Interviewer: The target is a cystatin-like protein from Penaeus vannamei, with this sequence: MMMTGGISDAKPFSEEVQQLLEAVKSELEEKLGKKLDRFQLVSYKTQVVAGTNYFAKMDIGGEELVHMRVYRNLQGEVSLHSHQHPKTREEDIEYF

The starting nanobody, numbered sequentially along its chain, is: QVQLQESGGGLEQAGDSLRLSCAASGLTLNILAMGWFRQAPGKEREFVAYITYRDGSTYYTNSVKGRFTISRDNAKNTVYLQMNSLKPEDTAVYYCARWVTSRRGGFVKIERYWGQGTQVTVSS

A model of the two together, with the target as the first chain:
């Protein structure tokens, strides 16, 4: 039985996903209260809904990571839903 | 409204270098990134490299890391691809790309524009 909206296993770097996250980087910077000189996608998980939720582990430098939740609608438009910070590299991506 | 013009393509021998340029005109605000794709005969267009507009972060496909360098000159609205240590498998039409964003309510729309392409041919 296929469960609609299940969260995927972790996926490695994708330049397409990096671009989606770049599009909402400034909003994340505003929420963190700082500019990010490093913003490297480490891995991500997806959840299929009416569109796609991306749960992304981002390396922001200084042994510091952020998990981002970004929604991409069926028209391909993106919005930053929420984030978790600080995170370590070893912490797995969990639903949030 | 964005027009992209590639230049610098040509015929080279393996091991040689070549520099591609892409000038943009009719710019919109909110430029996210600029980059390069390539398409070899009978293959799908593939990502090569991109550089973010504001902070200059770079990303490369694995097959070109250490050989190709992307750079930009924002004052001239130009992106460059320096291609060193060329190989026959680098033979392709190289396309310039530009990503722009616009906000619509709580969402960001991402649009990608293409140039017309420039041929790079690398012989043994």
């Amino acid at each position: 039985m296929m469960m609609t909206g299940g969260i995927s296993d972790a996926k490695p770097f994708s330049e397409e996903v990096q671009q989606l996250l770049e599009a909402v980087k400034s909003e994340l910077e505003e929420k963190l209260g700082k500019k990010l000189d490093r913003f490297q996608l480490v891995s991500y998980k997806t959840q299929v809904v009416a569109g796609t939720n991306y749960f992304a582990k981002m390396d922001i430098g200084g042994e510091e990571l952020v998990h981002m939740r970004v929604y991409r609608n069926l028209q391909g438009e993106v919005s930053l839903h929420s984030h978790q910070h600080p995170k370590t590299r070893e912490e797995d991506i969990e639903y949030f | 409204q964005v027009q992209l013009q590639e230049s610098g393509g040509g015929l080279e021998q393996a091991g040689d270098s070549l520099r591609l340029s892409c000038a943009a005109s009719g710019l919109t605000l909110n430029i996210l990134a600029m980059g390069w794709f390539r398409q070899a005969p009978g293959k799908e267009r593939e990502f090569v490299a991109y550089i973010t507009y504001r902070d200059g972060s770079t990303y490369y496909t694995n097959s070109v890391k250490g050989r190709f360098t992307i750079s930009r000159d924002n004052a001239k609205n130009t992106v460059y691809l320096q291609m060193n240590s060329l190989k026959p498998e680098d033979t392709a039409v190289y396309y310039c790309a530009r990503w722009v964003t616009s906000r619509r309510g709580g969402f960001v729309k991402i649009e990608r524009y293409w140039g017309q392409g420039t041929q790079v041919t690398v012989s043994s």

Designer: All the structures and binding outcomes here come from computation, and none is a measurement.

Interviewer: The first swap in the nanobody is Y50R, in CDR2, where the tyrosine rests against Q19 on the target's helix. What happens?

Designer: Predicted binding is essentially unchanged, so the starting design remains the parent sequence. The arginine lies along target E15 and Q18 and forms a salt bridge with E15. Meanwhile, binder Y59 loses its hold on Q18, and binder T52 comes away from target E22. The gains and losses may simply cancel.

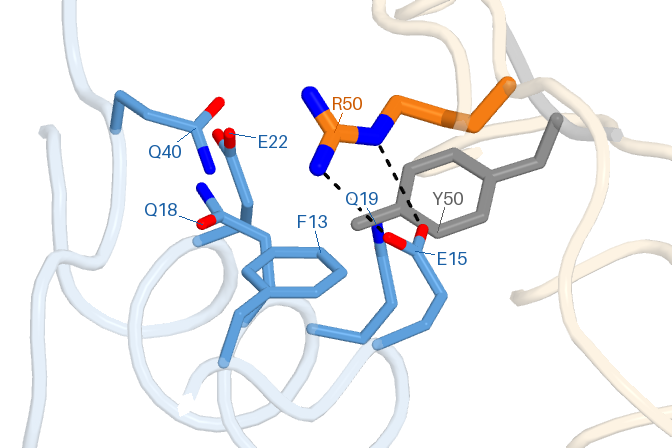
Y50R is shown near target E15, Q18 and Q19, with the old side chain in gray, the new one in orange and target residues in blue. Throughout, dashed lines are the polar contacts of just the one model drawn; some don't hold up in repeat predictions, and the text doesn't count them.

Interviewer: What about R54Y/D55W/T101W? In CDR2, R54 pairs with target E29 while sitting near the like charges of K25 and K35, and D55 pairs with K25. T101, in CDR3, grazes target A23.

Designer: This is predicted to impair binding severely, and no reliable bound arrangement emerges. Replacing salt-bridging residues and adding so much aromatic bulk could both do harm, but this variant cannot separate the causes.

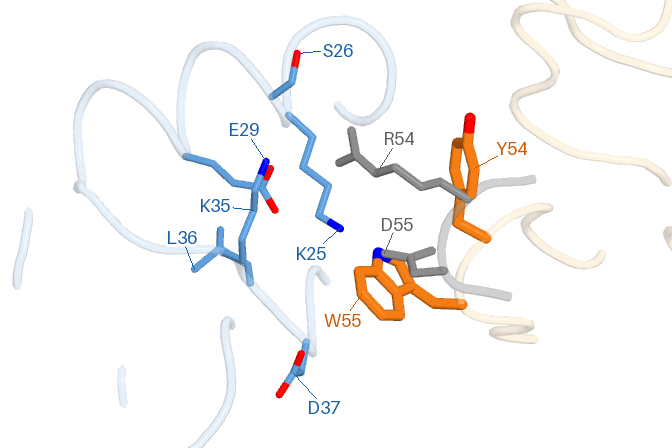
R54Y and D55W are shown with target K25, E29 and K35.

Interviewer: L32, in CDR1, sits against E22 and A23 on the target's helix. How does L32A fare?

Designer: It is predicted to impair binding greatly, leaving the nanobody's placement uncertain. Alanine is probably too short to cover that patch of helix. With only this swap involved, the leucine looks like an anchor.

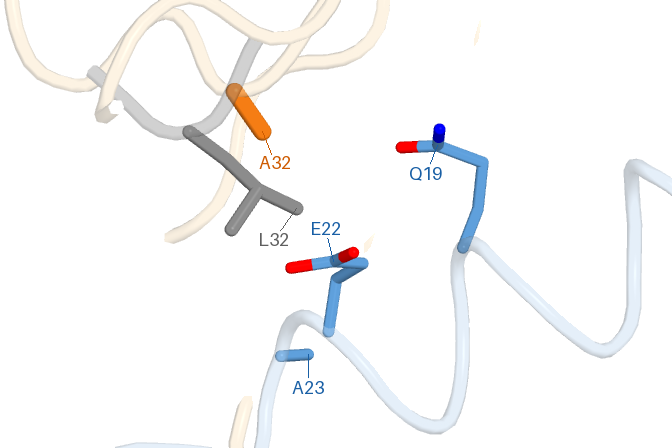
L32A is shown beside target Q19, E22 and A23.

Interviewer: Back at the tyrosine that touches target Q19, what does Y50K do?

Designer: The prediction is that it impairs binding. Lysine forms a salt bridge with target E15, but it lacks arginine's contact with Q18, and binder T52 again leaves target E22. A charge pair alone seems to be poor compensation for the ring.

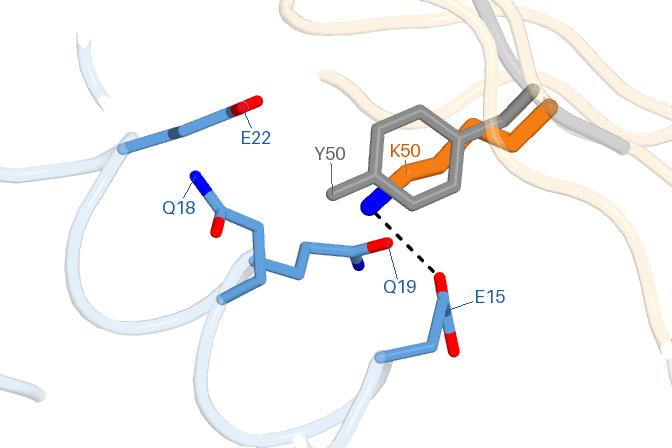
Y50K is shown with target E15, Q18, Q19 and E22.

Interviewer: G106, in CDR3, only brushes V78 and S79 on a target strand. What comes of G106K?

Designer: It is predicted to improve binding, and this variant becomes the parent sequence. The lysine settles against target S79. No salt bridge appears, so the benefit may come from added surface contact, or from a loop that is less flexible without glycine.

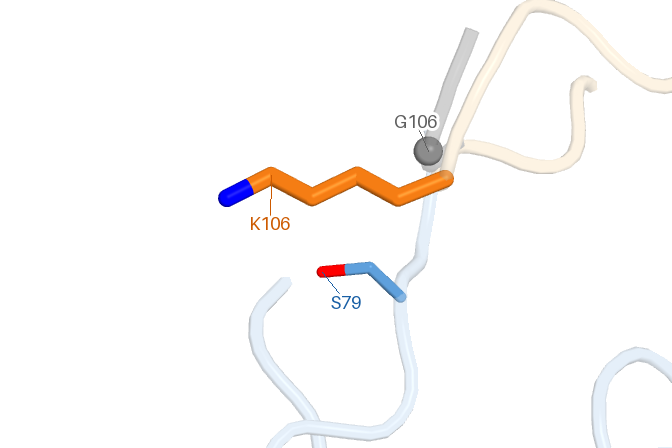
G106K is shown next to target S79.

Interviewer: Next is A33G/T52G/I110D. A33, in CDR1, lightly touches target Q19, T52 in CDR2 leans on E22, and I110 in CDR3 covers L20 and A23.

Designer: Together they are predicted to impair binding heavily, with no dependable model of the complex. The glycines remove packing surface, and aspartate puts a charge against a hydrophobic patch. Any of these could contribute.

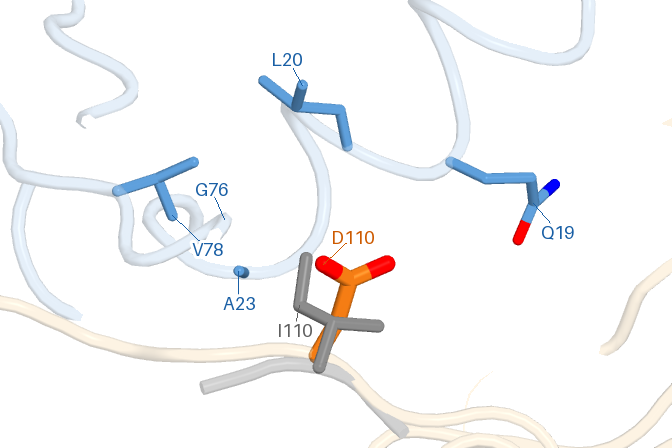
I110D is shown with target Q19, L20, A23 and V78.

Interviewer: Y59, in CDR2, lies against target F13 and Q18 and hydrogen-bonds to Q18 and E22. What is the result of Y59R?

Designer: The swap is predicted to impair binding sharply. Arginine still reaches F13 and Q18, but the tyrosine's hydrogen bonds give way to one with target Q40, while binder Y50 takes up bonding to E22. A flexible, charged chain probably fits this spot less well than a flat ring.

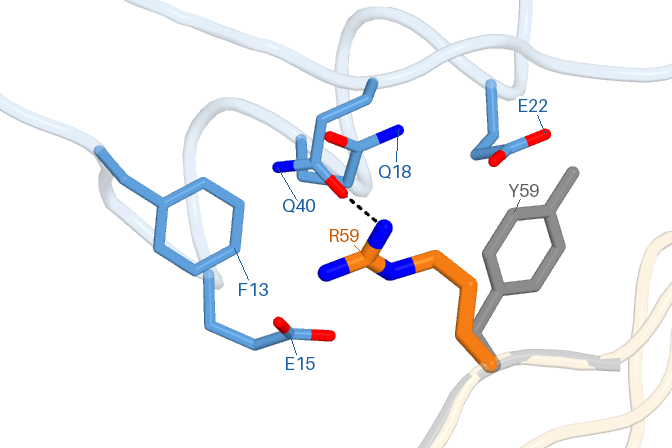
Y59R is shown with target F13, Q18, E22 and Q40, with the old binder laid onto the new pose.

Interviewer: And D55G/F107V/I110L? D55 pairs with target K25, and I110 covers L20 and A23. F107, in CDR3, spreads across the target's strands at Y71, N73, E77, V78 and S79.

Designer: This combination is predicted to impair binding by a wide margin. G55 has no lasting contact, V107 keeps only E77, and L110 shifts to Q19 and L20. Binder K106 leaves S79 for a salt bridge with target E27, near the like charge of K31, and binder R112 pairs with target E15. I suspect the loss of the broad phenylalanine contact, though no variant isolates it.

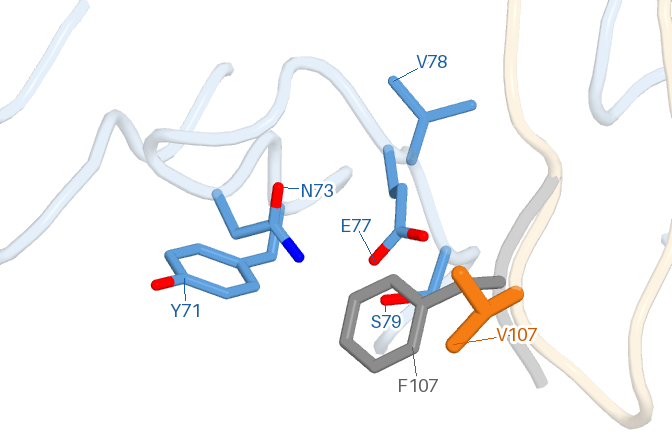
F107V is shown against target Y71, N73, E77, V78 and S79.

Interviewer: What about R54Y alone? That arginine pairs with target E29 but has K25 and K35 close by.

Designer: By itself, it is predicted to impair binding. The tyrosine finds no stable contact with the target. The salt bridge to E29 seems to be worth more than any relief from the nearby positive charges.

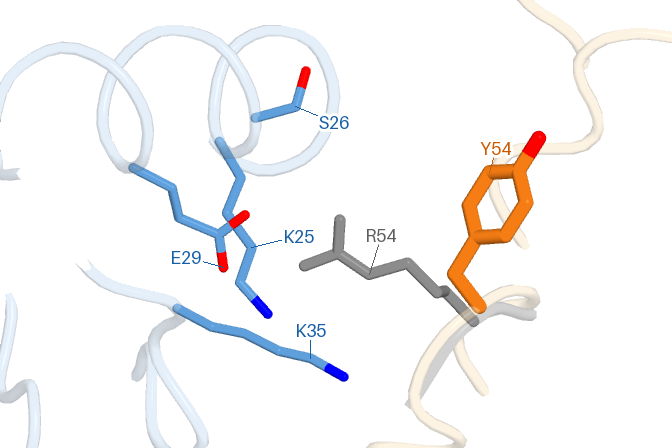
R54Y is shown near target K25, E29 and K35.

Interviewer: R54D reverses the charge of that same partner of target E29. How does it turn out?

Designer: Reversal is also predicted to impair binding. The aspartate pairs with target K25 but sits close to the negative E22. Binder Y59 loses its hydrogen bond to E22, although L32 gains contact with target Q19. Both replacements give up E29, which suggests that arginine's reach and charge suit this position.

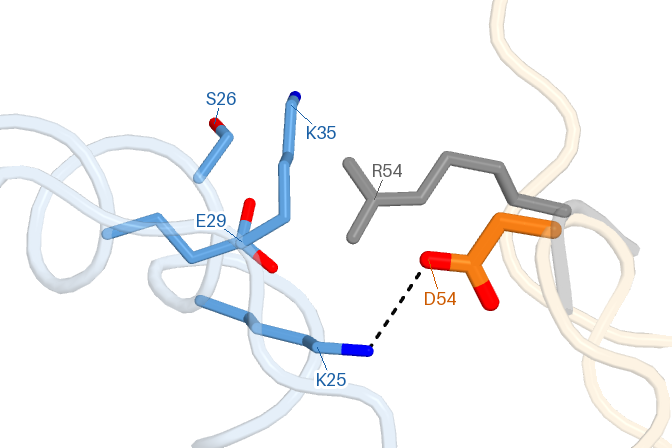
R54D is shown with target K25, S26, E29 and K35.

Interviewer: T52 leans on target E22. What does T52S do?

Designer: Even this small swap is predicted to impair binding. Serine makes a hydrogen bond to E22 in place of the packing contact. Threonine's methyl group probably provides a snug fit that an exposed hydrogen bond, competing with water, cannot replace.

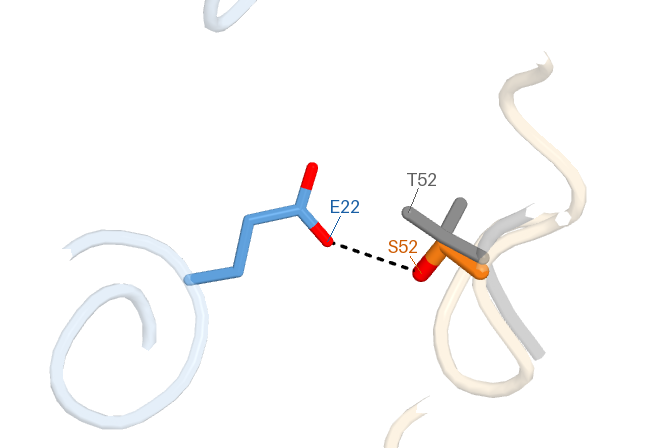
T52S is shown beside target E22.

Interviewer: And D55S, at the aspartate that forms a salt bridge with target K25?

Designer: Binding is predicted to stay about level, and the parent sequence keeps D55. Serine only skims K25, so that salt bridge appears dispensable. A surface charge pair can contribute little when water solvates both partners nearly as well.

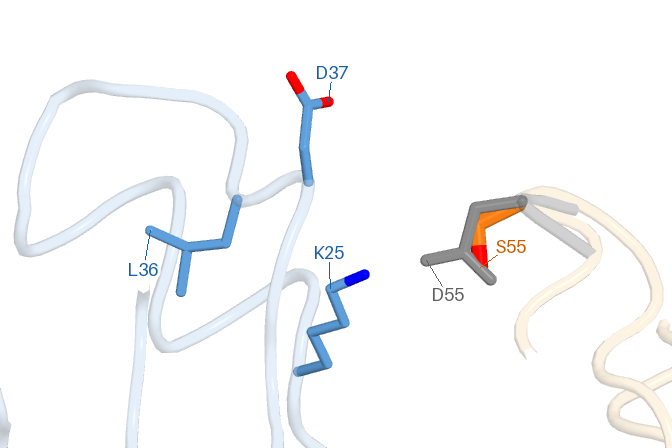
D55S is shown with target K25, L36 and D37.

Interviewer: R104, in CDR3, forms a salt bridge with E77 on a target strand. What follows from R104S?

Designer: It is predicted to impair binding drastically. The serine makes no sustained contact with the target. Unlike the pair at D55, this one looks important, perhaps because it steadies CDR3 where binder F107 also meets E77.

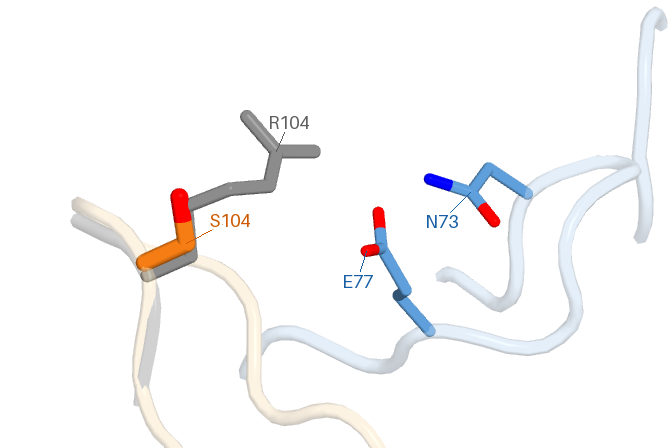
R104S is shown near target N73 and E77.

Interviewer: What about Y59D? The tyrosine there contacts target F13, Q18 and E22.

Designer: This swap is predicted to impair binding profoundly, and the complex has no trustworthy pose. Aspartate is probably too short to cover F13 and Q18, and it would bring a negative charge toward E22.

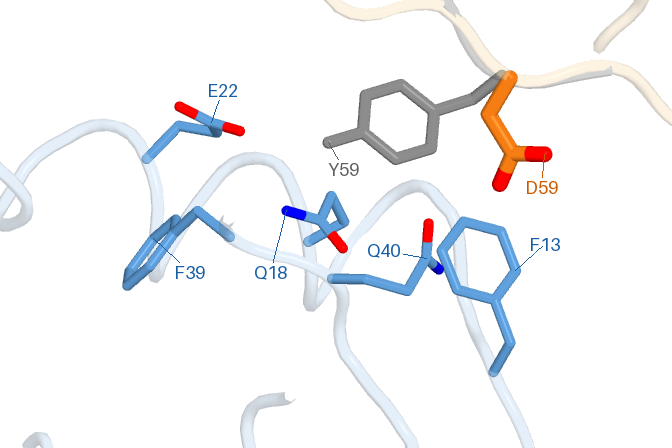
Y59D is shown with target F13, Q18, E22 and Q40, with the variant laid onto the earlier design's pose.

Interviewer: I110 covers target L20 and A23. How does I110F compare?

Designer: It is predicted to impair binding. The ring keeps L20 but trades A23 for target V78, and binder K106 loses its contact with S79. Both side chains are hydrophobic, so shape is the likely issue, with the larger ring perhaps nudging CDR3 out of place.

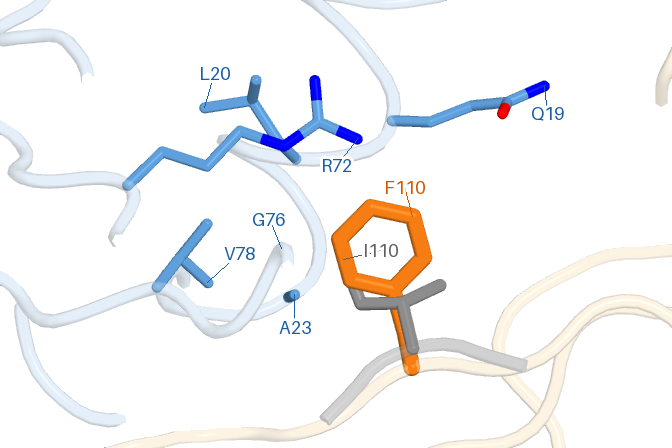
I110F is shown with target L20, A23 and V78.

Interviewer: Now take Y59N/R104K/V108L. Y59 contacts target F13, Q18 and E22, and R104 pairs with E77. V108, in CDR3, makes a backbone-to-backbone hydrogen bond with target V78.

Designer: The set is predicted to impair binding severely. N59 touches F13 and bonds to Q40, while K104 hardly reaches E77. L108 keeps the backbone bond and adds contact with target A23 and V24. Elsewhere, binder Y50 loses target Q19, R103 loses its salt bridge with E27, and K106 loses S79. Positions 59 and 104 are both sensitive to single swaps, so either could be responsible, and the leucine's own effect is unknown.

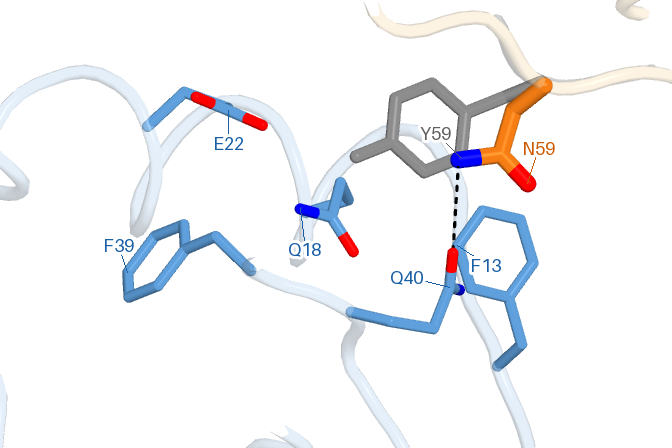
Y59N is shown with target F13, Q18, E22 and Q40.

Interviewer: What does Y50F do, at the tyrosine resting on target Q19?

Designer: Removing the hydroxyl is predicted to improve binding, so Y50F joins G106K in the parent sequence. The phenylalanine lies along target E15, Q18 and Q19. Without a polar tip to accommodate, the ring can probably settle more fully onto the carbon portions of those side chains.

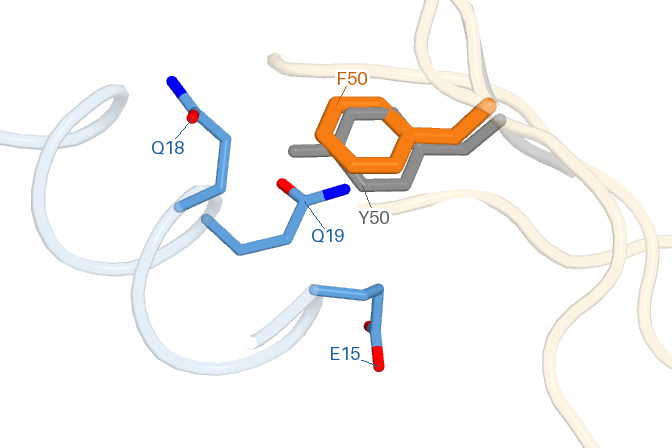
Y50F is shown against target E15, Q18 and Q19.

Interviewer: Next comes L29F/S57G/Y59F. L29, in CDR1, has no regular target contact, and S57, in CDR2, just brushes target D37. Y59 now lies against target F13, Q18 and Q40, with hydrogen bonds to Q18, E22 and the backbone of F39.

Designer: This variant is predicted to improve binding, and all three swaps enter the parent sequence. Neither F29 nor G57 holds a contact with the target. F59 keeps the packing on F13, Q18 and Q40 without the hydrogen bonds. Given the arginine and aspartate results, the ring seems to matter more than the hydroxyl. The contacts don't explain the gain, though, and no single swap can take the credit.

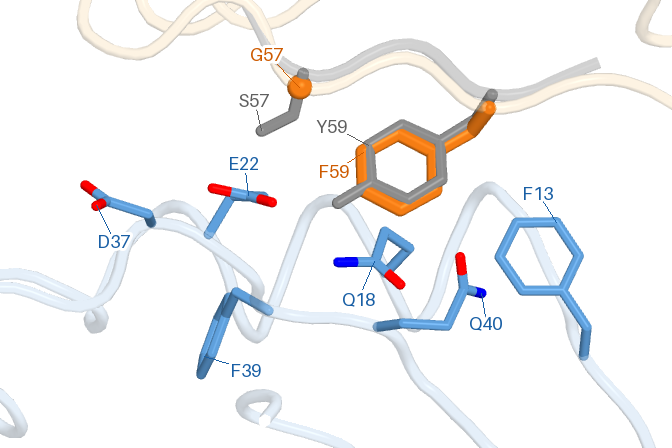
Y59F and S57G are shown with target F13, Q18, E22, D37 and Q40.

Interviewer: What about F50R, replacing the ring that lies along target E15, Q18 and Q19?

Designer: Here arginine is predicted to impair binding greatly. It touches E15 and Q18 and pairs with E15, but gives up Q19. Binder T52 loses target E22 and D55 loses K25, despite new contacts from binder F47, W99 and V108. Arginine roughly matches tyrosine in the starting design, but it now replaces a better-fitting ring in a changed CDR2, which may explain the difference.

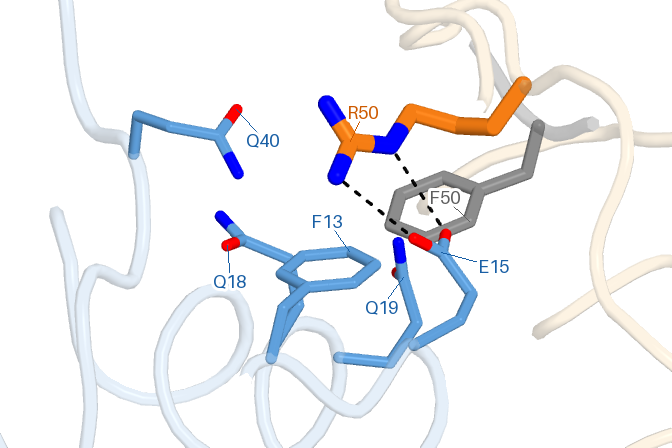
F50R is shown with target E15, Q18 and Q19.

Interviewer: Which design comes out best overall?

Designer: The one carrying L29F/Y50F/S57G/Y59F/G106K. It is predicted to improve binding greatly over the start, and its interface is modelled with confidence. Its sequence is: QVQLQESGGGLEQAGDSLRLSCAASGLTFNILAMGWFRQAPGKEREFVAFITYRDGGTFYTNSVKGRFTISRDNAKNTVYLQMNSLKPEDTAVYYCARWVTSRRGKFVKIERYWGQGTQVTVSS

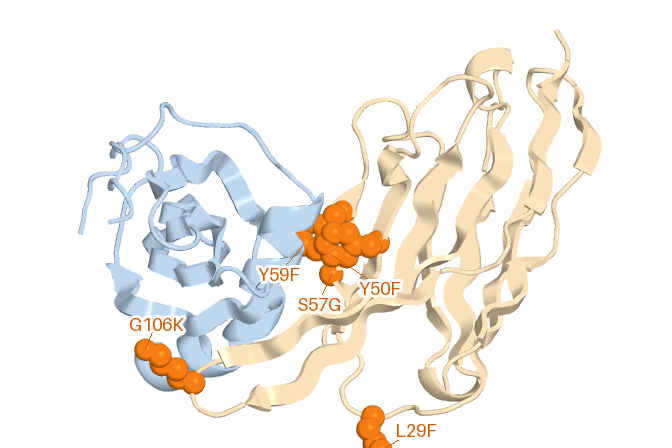
The whole final complex is shown with the target in pale blue, the binder in pale orange and the side chains that differ from the start as orange spheres.

Interviewer: So what does this target want from a binder?

Designer: The predictions favor close packing along its helix. That means aromatic rings at binder positions 50 and 59, covering target E15, Q18 and Q19 and reaching F13 and Q40. It also means leucine at 32, threonine at 52 and isoleucine at 110 around target L20, E22 and A23. Binder F47 and W99 add to this surface, though neither is tested by a swap.

On the target's strands, the favored design has the broad ring of F107 and the backbone bond from V108 to target V78, with lysine preferred over glycine at 106. Arginines at 54 and 104 supply salt bridges to target E29 and E77. Binder R103 also pairs with E27, while the pair between D55 and target K25 looks optional.

The predictions argue against shrinking L32 or T52, putting a bulky ring at 110, removing R54 or R104, or replacing the rings at 50 and 59 with charged side chains. On this surface, a new salt bridge or hydrogen bond seldom makes up for lost packing.